# Mutating a nanobody against a Comamonas MoaF-like protein

The nanobody covers a stretch of β-strands on its target, a MoaF-like domain-containing protein from Comamonas. Aromatic side chains on these strands form a largely hydrophobic surface, bordered by loops that carry several acidic residues and a phenylalanine.

Target sequence: MHYTGALLGREAVIQFPESTAQVRYSVRGDLHWCVTDKNGNVTQGNERLSYLQLSDTLHFLNWIEKTGFTVSQVIDTENGTVKAFWSYADEFSERGHRASMFVDGTFHFV

Starting nanobody sequence: QWQLVESGGGLVQAGGSLRLSCTASGFTISSFSMGWYRQTAGNEREWVAFITTGGSTHYADSVKGRFTISRDNAKNTVYLQMNSLKPEDTAVYYCATRPVKIESIGGLRGYWGQGTPVTVSS

In silico complex, binder last:
């Protein structure tokens, strides 16, 4: 299910444990994200979203980045929170050569 | 903030044993495969051992049968038991999360300790 929701057309900041991301949700259902490190180096990407709005305030977003980094997340726009499952390549993992973690973050519109 | 600190290095005679410890603060190691690496002067760091999040272990050929990696997630600590030490095991030993910088919205990168020197005398 790849339907639309109220985030499309909006911009936001998401704070993760080790990064702060500026994000833009295009009206076409794409995500642009940009992270700047402590040295001023910019990492960014453009992703096709699988997005379902679950309620007035809860948004379920999923994507796979060019590097294979995979995100499933729920954004709560009322409380400004993000809950995310991250999956990424790990050659030695017994779980399909993937490692994962669950992270908390914060979210606010700009 | 997120830190790894190694301990347990020192001077030991050939044939002896040492146990290295690596404790994390600011994050939990349960989310990471963890590794030990070593570096001799003038050389790149080389992989020694890994332990996956599920507890599976992997070793470089040069240390198989002599070294054992383990983890204690409750203590947020990874260990390297080094037995039957040889002079060629002399190096600075580093603990690290299994790697690395992944270009991603998450900003994941490799976290490394400061190193603990090990000297094996003949």
């Amino acid at each position: 299910m790849h339907y639309t929701g109220a985030l499309l057309g909006r911009e936001a900041v998401i704070q993760f444990p080790e990064s702060t991301a500026q994000v833009r949700y295009s009206v076409r259902g794409d995500l642009h994200w940009c992270v700047t490190d402590k040295n001023g180096n910019v990492t960014q990407g453009n992703e096709r979203l699988s997005y379902l709005q679950l309620s007035d305030t809860l948004h379920f977003l999923n994507w796979i980045e060019k590097t294979g980094f995979t995100v499933s997340q729920v954004i709560d726009t009322e409380n400004g929170t993000v809950k995310a499952f991250w999956s990424y390549a790990d050659e030695f993992s017994e779980r399909g050569h993937r490692a994962s973690m669950f992270v908390d973050g914060t979210f606010h519109f700009v | 903030q997120w830190q790894l600190v190694e301990s347990g290095g020192g001077l030991v005679q050939a044939g002896g044993s040492l146990r290295l410890s690596c404790t994390a603060s600011g994050f939990t190691i349960s989310s990471f495969s963890m590794g030990w690496y070593r570096q001799t002067a003038g050389n790149e760091r080389e992989w020694v051992a890994f332990i996956t999040t599920g507890g599976s272990t992997h070793y470089a050929d040069s240390v198989k049968g002599r070294f054992t990696i383990s983890r204690d997630n409750a203590k947020n600590t990874v260990y390297l038991q080094m037995n039957s030490l040889k002079p060629e095991d002399t190096a600075v030993y580093y603990c690290a999360t299994r790697p690395v910088k992944i270009e991603s919205i998450g900003g994941l990168r490799g976290y490394w300790g400061q190193g603990t020197p090990v000297t094996v005398s003949s």

Residues are numbered sequentially along each chain, not by an antibody scheme. Every structure and binding outcome here comes from computation, not from experiment.

In the starting model, the nanobody's CDR3 lies across target residues Phe16, Trp33, Trp63, Phe69, Trp86 and Tyr88, and also reaches Glu18. CDR1 meets the target's Tyr88, Asp90 and Met101, while CDR2 faces its Phe92 and Glu94. Each variant is built on and compared with the baseline, the best design so far.

## 1. I105W

Ile105 in CDR3 nestles among target residues Phe16, Ala21, Trp33, Trp63, Glu65 and Phe69, and its backbone hydrogen-bonds to Ser19 and Glu65. Tryptophan here is predicted to destabilize the complex severely. The nanobody can no longer be placed reliably, probably because the indole is too large for the pocket.

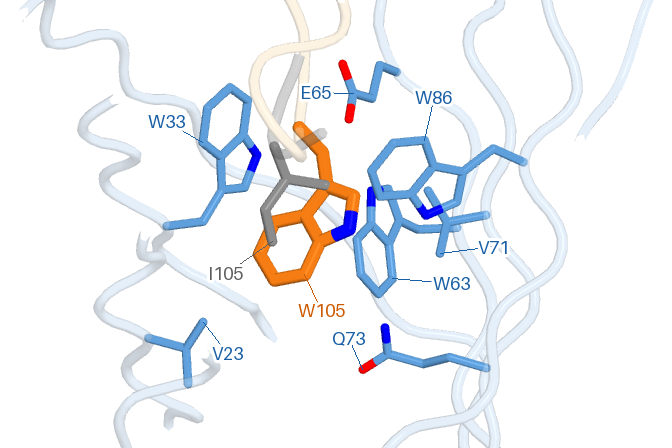
I105W, with the old side chain in gray, the new one in orange, and target residues including Trp33, Trp63 and Trp86 in blue. Here and below, any dashes link polar atoms that lie close in one sampled model; the description keeps to bonds found in a majority of the models.

## 2. S104W and G106S

These mutations flank Ile105: Ser104 rests against target Phe69, and the Gly106 backbone hydrogen-bonds to target Ser19. The prediction is a far less stable complex, with no dependable binding geometry. Crowding is plausible, but either mutation could be responsible.

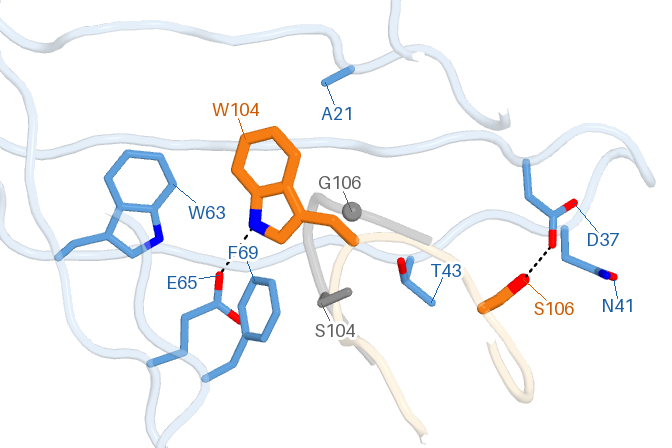
S104W and G106S near target Trp63, Glu65 and Phe69.

## 3. I105L

Leucine replaces its isomer Ile105 in the target's aromatic pocket. This is predicted to destabilize the complex greatly, and no trustworthy arrangement emerges. Since the two residues match in size, the position of the branch probably matters.

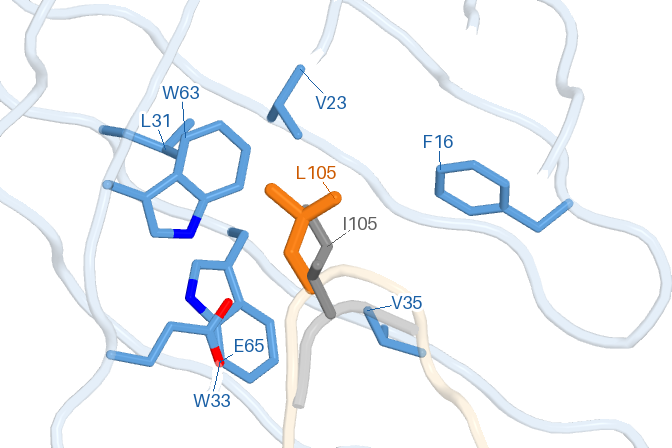
I105L among target Phe16, Trp33 and Trp63.

## 4. S104R and Y111A

Arginine replaces Ser104 beside target Phe69, and alanine replaces CDR3's Tyr111, which lies against target Glu18 and hydrogen-bonds to it. Strong destabilization is predicted, leaving the binding mode uncertain. Added bulk and charge, the missing tyrosine, or both may be the cause.

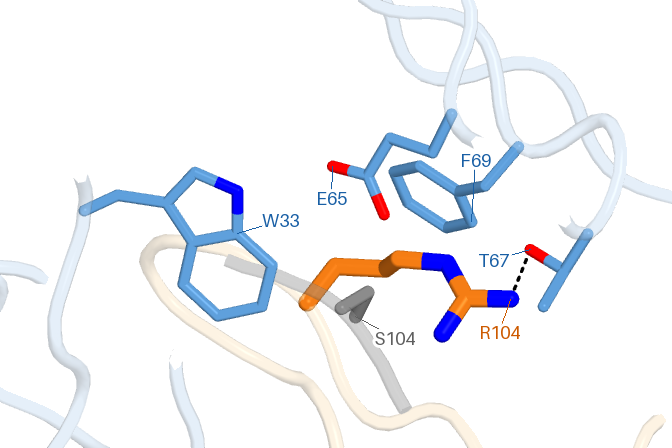
S104R with target Trp33, Glu65, Thr67 and Phe69.

## 5. S31L and G107H

Ser31 in CDR1 contacts target Met101 and makes a backbone hydrogen bond to Tyr88, while Gly107 in CDR3 only grazes target Glu18 and Ser19. Together, the mutations are predicted to destabilize the complex.

Leu31 brushes target Met101 and Phe102, and His107 meets target Ser19, Val35 and Asp37. Elsewhere, Ser33 and Ile105 lose their hydrogen bonds to target Asp90 and Ser19, and Thr52 leaves target Phe92. The new contacts seem to come at the price of shifting the nanobody.

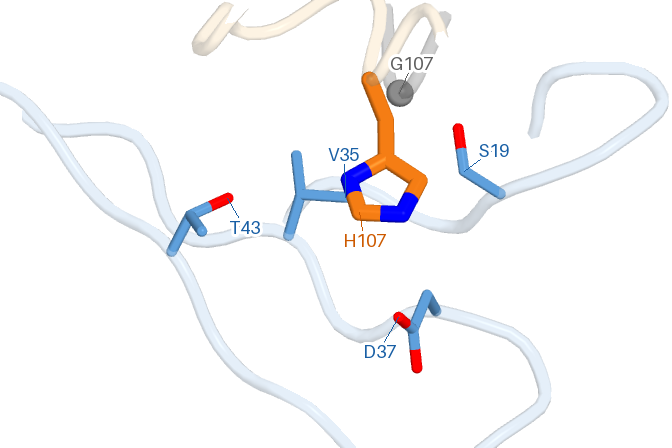
G107H beside target Ser19, Val35 and Asp37.

## 6. R98G

Arg98 in CDR3 leans on target Phe92. Removing its side chain is predicted to destabilize the complex. Gly98 makes no lasting contact with the target, and its flexibility may also loosen the loop.

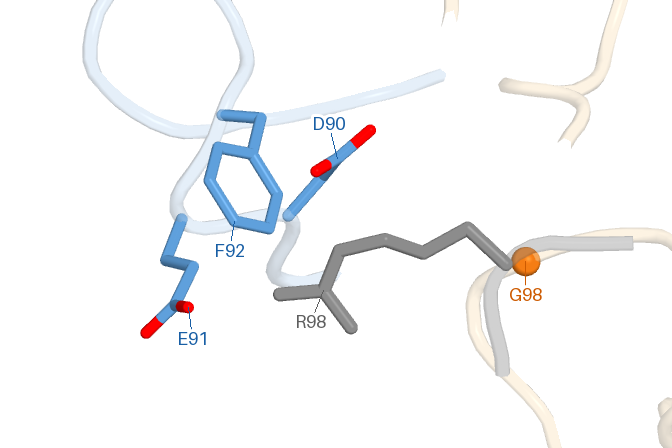
R98G facing target Asp90, Glu91 and Phe92.

## 7. S33Y

Ser33 in CDR1 hydrogen-bonds to target Asp90, and tyrosine moves the hydroxyl to the end of a ring. A large loss of stability is predicted. The model finds no convincing placement, suggesting that the ring does not fit where serine does.

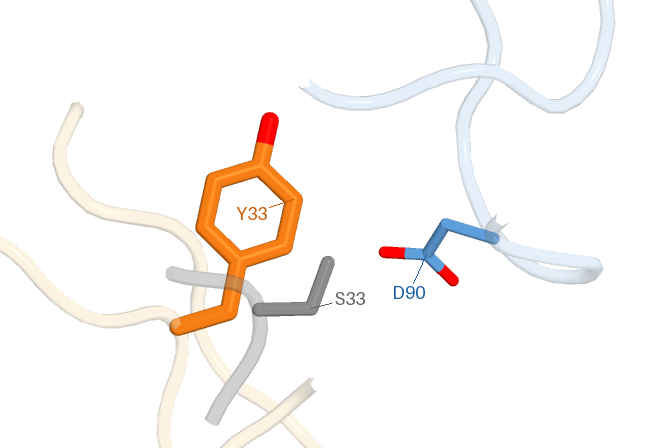
S33Y with target Asp90.

## 8. S104V

Ser104, next to target Phe69, becomes valine. This mutation alone is predicted to destabilize the complex sharply, and the new contacts cannot be assigned with confidence. Like the tryptophan and arginine variants, it suggests that the loop needs a small or polar residue here.

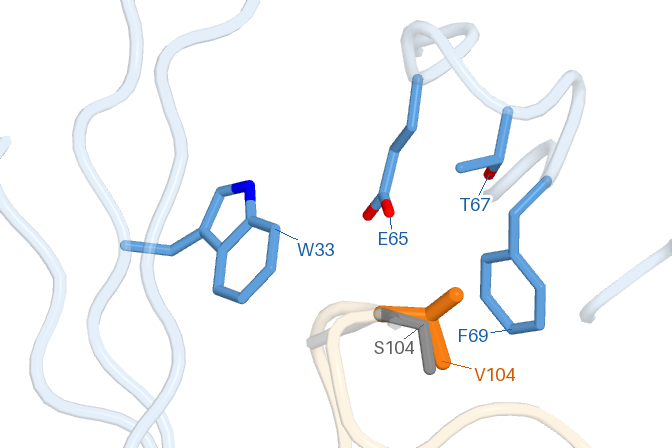
S104V near target Glu65, Thr67 and Phe69.

## 9. S33L

Leucine removes the hydroxyl through which Ser33 bonds to target Asp90. The modelled complex is destabilized. Leu33 reaches target Phe92, but that nonpolar contact apparently does not repay the lost hydrogen bond.

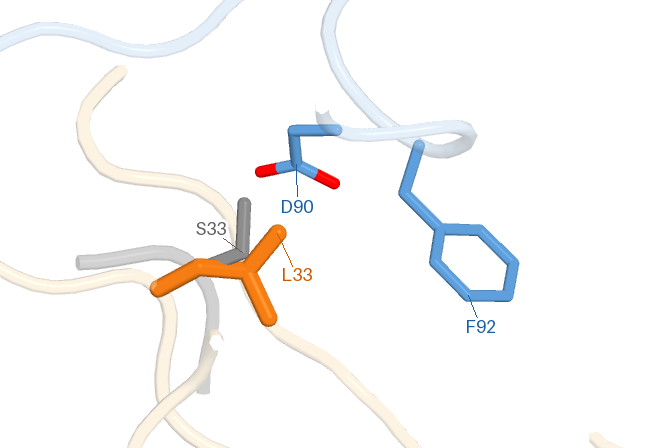
S33L with target Asp90 and Phe92.

## 10. I105V

Valine keeps the β-branch of Ile105 but puts one carbon fewer into the target's aromatic pocket. The predicted destabilization is large. Val105 still touches target Trp33, Trp63 and Glu65 and keeps the backbone bond to Glu65, but loses Phe16, Ala21, Phe69 and the bond to Ser19. The pocket appears to need both the length and the shape of isoleucine.

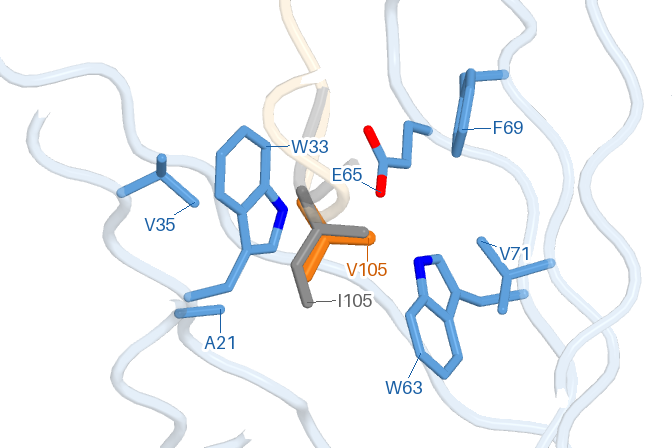
I105V among target Ala21, Trp33, Trp63 and Glu65.

## 11. I102V and E103G

In CDR3, Ile102 sits against target Phe69 and Tyr88, while Glu103 touches target Thr43 and bonds to Thr67 through its backbone. Trimming both is predicted to destabilize the complex heavily, and no reliable bound structure results. Lost packing and a floppier backbone could each contribute.

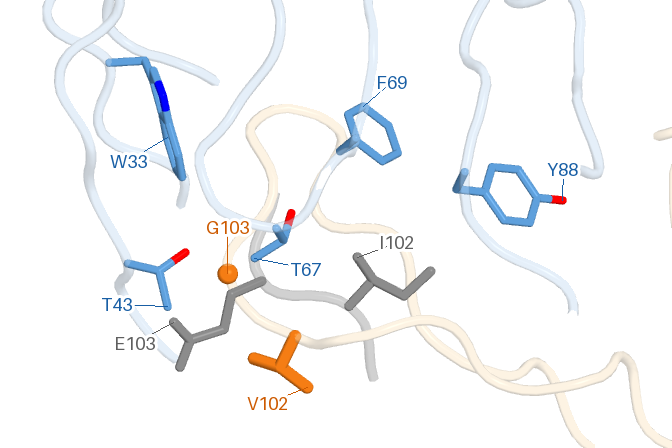
I102V and E103G with target Thr43, Thr67, Phe69 and Tyr88.

## 12. S104W and G107A

Tryptophan replaces Ser104 at target Phe69, and alanine replaces Gly107, which skims target Glu18 and Ser19. Predicted stability falls steeply, with the nanobody's position unresolved. This fits the other Ser104 variants, although the effect of G107A is not isolated.

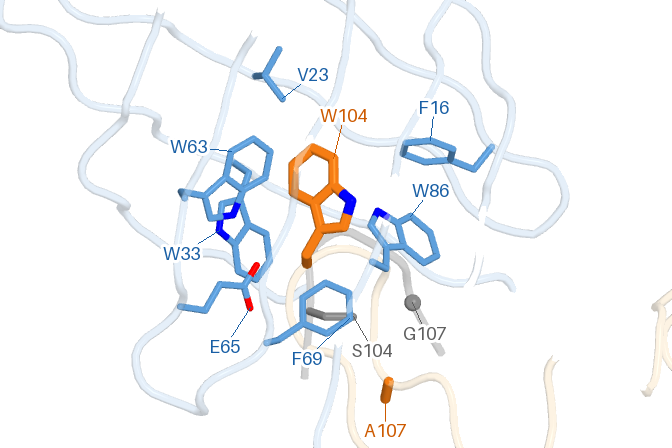
S104W and G107A near target Trp33, Trp63 and Phe69.

## 13. R109Y

Arg109 in CDR3 forms a salt bridge with target Glu18. Tyrosine in its place is predicted to destabilize the complex. Tyr109 contacts target Asp37 instead, and Ile105 loses its backbone bond to target Ser19, so the salt bridge may help hold CDR3 in position.

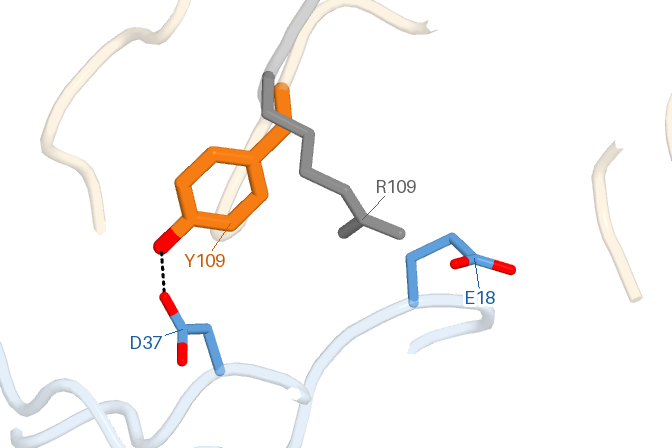
R109Y with target Glu18 and Asp37.

## 14. F50L and H58I

Phe50 and His58 in CDR2 both press against target Phe92. Making them aliphatic is predicted to stabilize the complex, and this variant replaces the starting design as the baseline.

Leu50 and Ile58 touch the same phenylalanine, so the contacts alone do not explain the gain. The pair may fit the ring more snugly, but neither mutation can be credited separately.

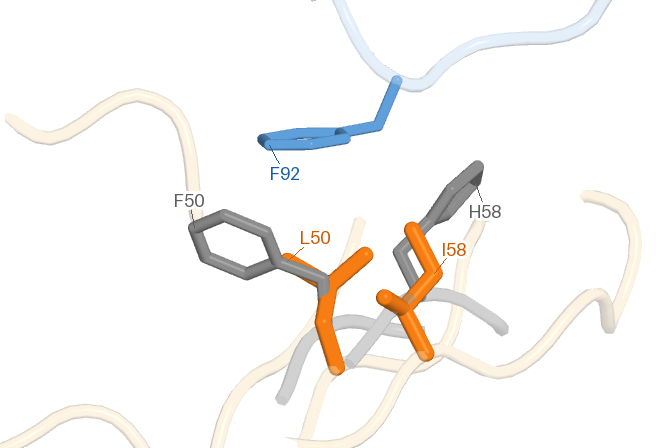
F50L and H58I around target Phe92.

## 15. R109Y

On the new baseline, tyrosine again replaces Arg109, the salt-bridge partner of target Glu18. The complex is predicted to be strongly destabilized. Tyr109 once more meets target Asp37, Ile105 loses target Phe16 and its bond to Ser19, and Tyr111 no longer rests against target Glu18. These wider losses support an anchoring role for arginine.

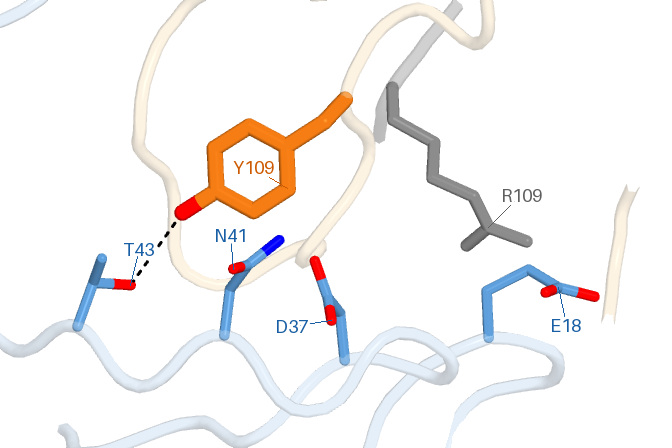
R109Y near target Glu18, Asp37, Asn41 and Thr43.

## 16. T52S

In the baseline, CDR2's Thr52 contacts target Phe92 and hydrogen-bonds to Glu94. Serine, which lacks threonine's methyl group, is predicted to stabilize the complex, so T52S joins F50L and H58I in the baseline. Ser52 keeps both interactions. The contacts reveal no cause, though the smaller residue may let the target loop settle more comfortably.

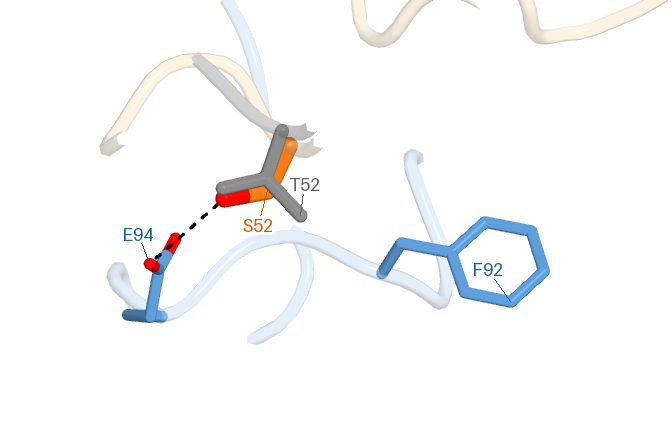
T52S beside target Phe92 and Glu94.

## 17. I105V and G106S

This variant shortens Ile105 in the aromatic pocket and adds a side chain to Gly106, whose backbone bonds to target Ser19. It is predicted to destabilize the complex greatly.

Ser106 keeps that bond and gains contact with target Phe69 and Trp86. However, Val105 loses target Phe16, Ala21 and Ser19, and Tyr111 loses its hydrogen bond to target Glu18. Serine apparently cannot make up for I105V, which is already costly alone.

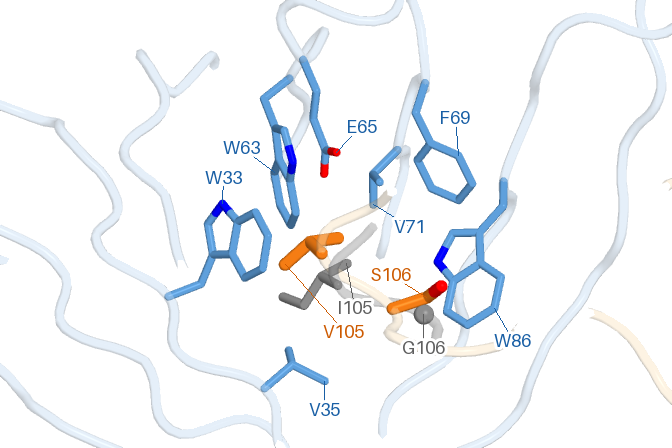
I105V and G106S among target Trp33, Trp63, Phe69 and Trp86.

## 18. G106I

Isoleucine replaces Gly106, the backbone partner of target Ser19. Severe destabilization is predicted, with no credible binding orientation. A bulky, branched residue may lack room or disfavor the turn that glycine allows.

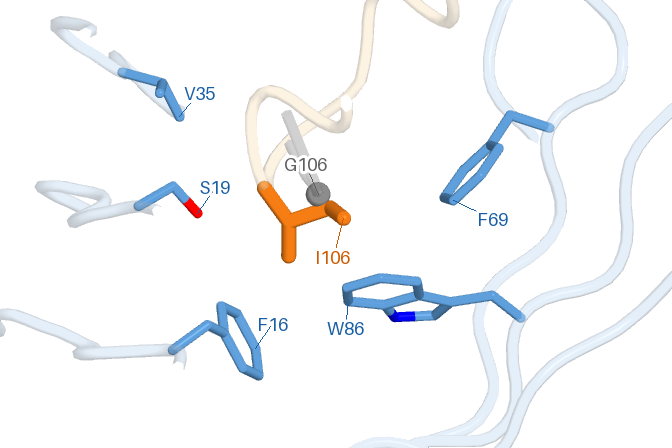
G106I near target Phe16, Ser19, Phe69 and Trp86.

## 19. I58F

Ile58 in CDR2, which touches target Phe92, becomes phenylalanine. The mutation is predicted to stabilize the complex and is carried forward. Phe58 stays against Phe92, Ser56 gains a backbone hydrogen bond to target Glu94, and Glu103 loses contact with target Thr43. A broad, nonpolar ring probably complements Phe92 better than isoleucine does.

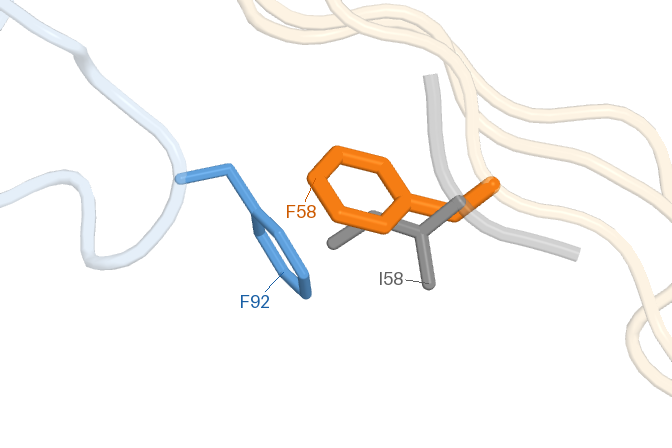
I58F with target Phe92.

## The resulting design

The best design carries F50L, T52S and H58F, the last reached by way of isoleucine. Its complex is predicted to be far more stable than the starting one, and its interface is modelled with confidence.

Final nanobody sequence: QWQLVESGGGLVQAGGSLRLSCTASGFTISSFSMGWYRQTAGNEREWVALISTGGSTFYADSVKGRFTISRDNAKNTVYLQMNSLKPEDTAVYYCATRPVKIESIGGLRGYWGQGTPVTVSS

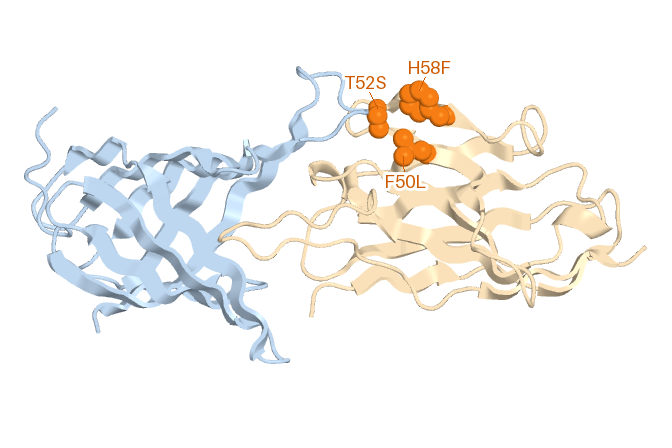
The whole final complex, with the target in pale blue, the nanobody in pale orange and the mutated side chains as orange spheres.

## What this target wants from a binder

The predictions favor keeping CDR3 intact. Ile105 fills the pocket lined by target Phe16, Trp33 and Trp63, where tryptophan, leucine and valine all fare much worse. Its neighbors do best as the small Ser104 and Gly106. Ile102 and Leu108 cover target Phe69 and Tyr88, although neither is tested by a single mutation.

Around that core, the models favor polar partners for the target's acidic residues: Arg109 and Tyr111 for Glu18, Ser33 for Asp90, and Ser52 and Ser56 for Glu94. Arg98 lies against target Phe92 and, in the final model, forms a salt bridge with Glu91.

The predicted gains all come from CDR2 around target Phe92, where the preferred combination is aliphatic Leu50, small polar Ser52 and aromatic Phe58. The predictions argue against adding bulk beside Ile105, reshaping that residue, or trading a hydrogen bond or salt bridge for extra nonpolar contact.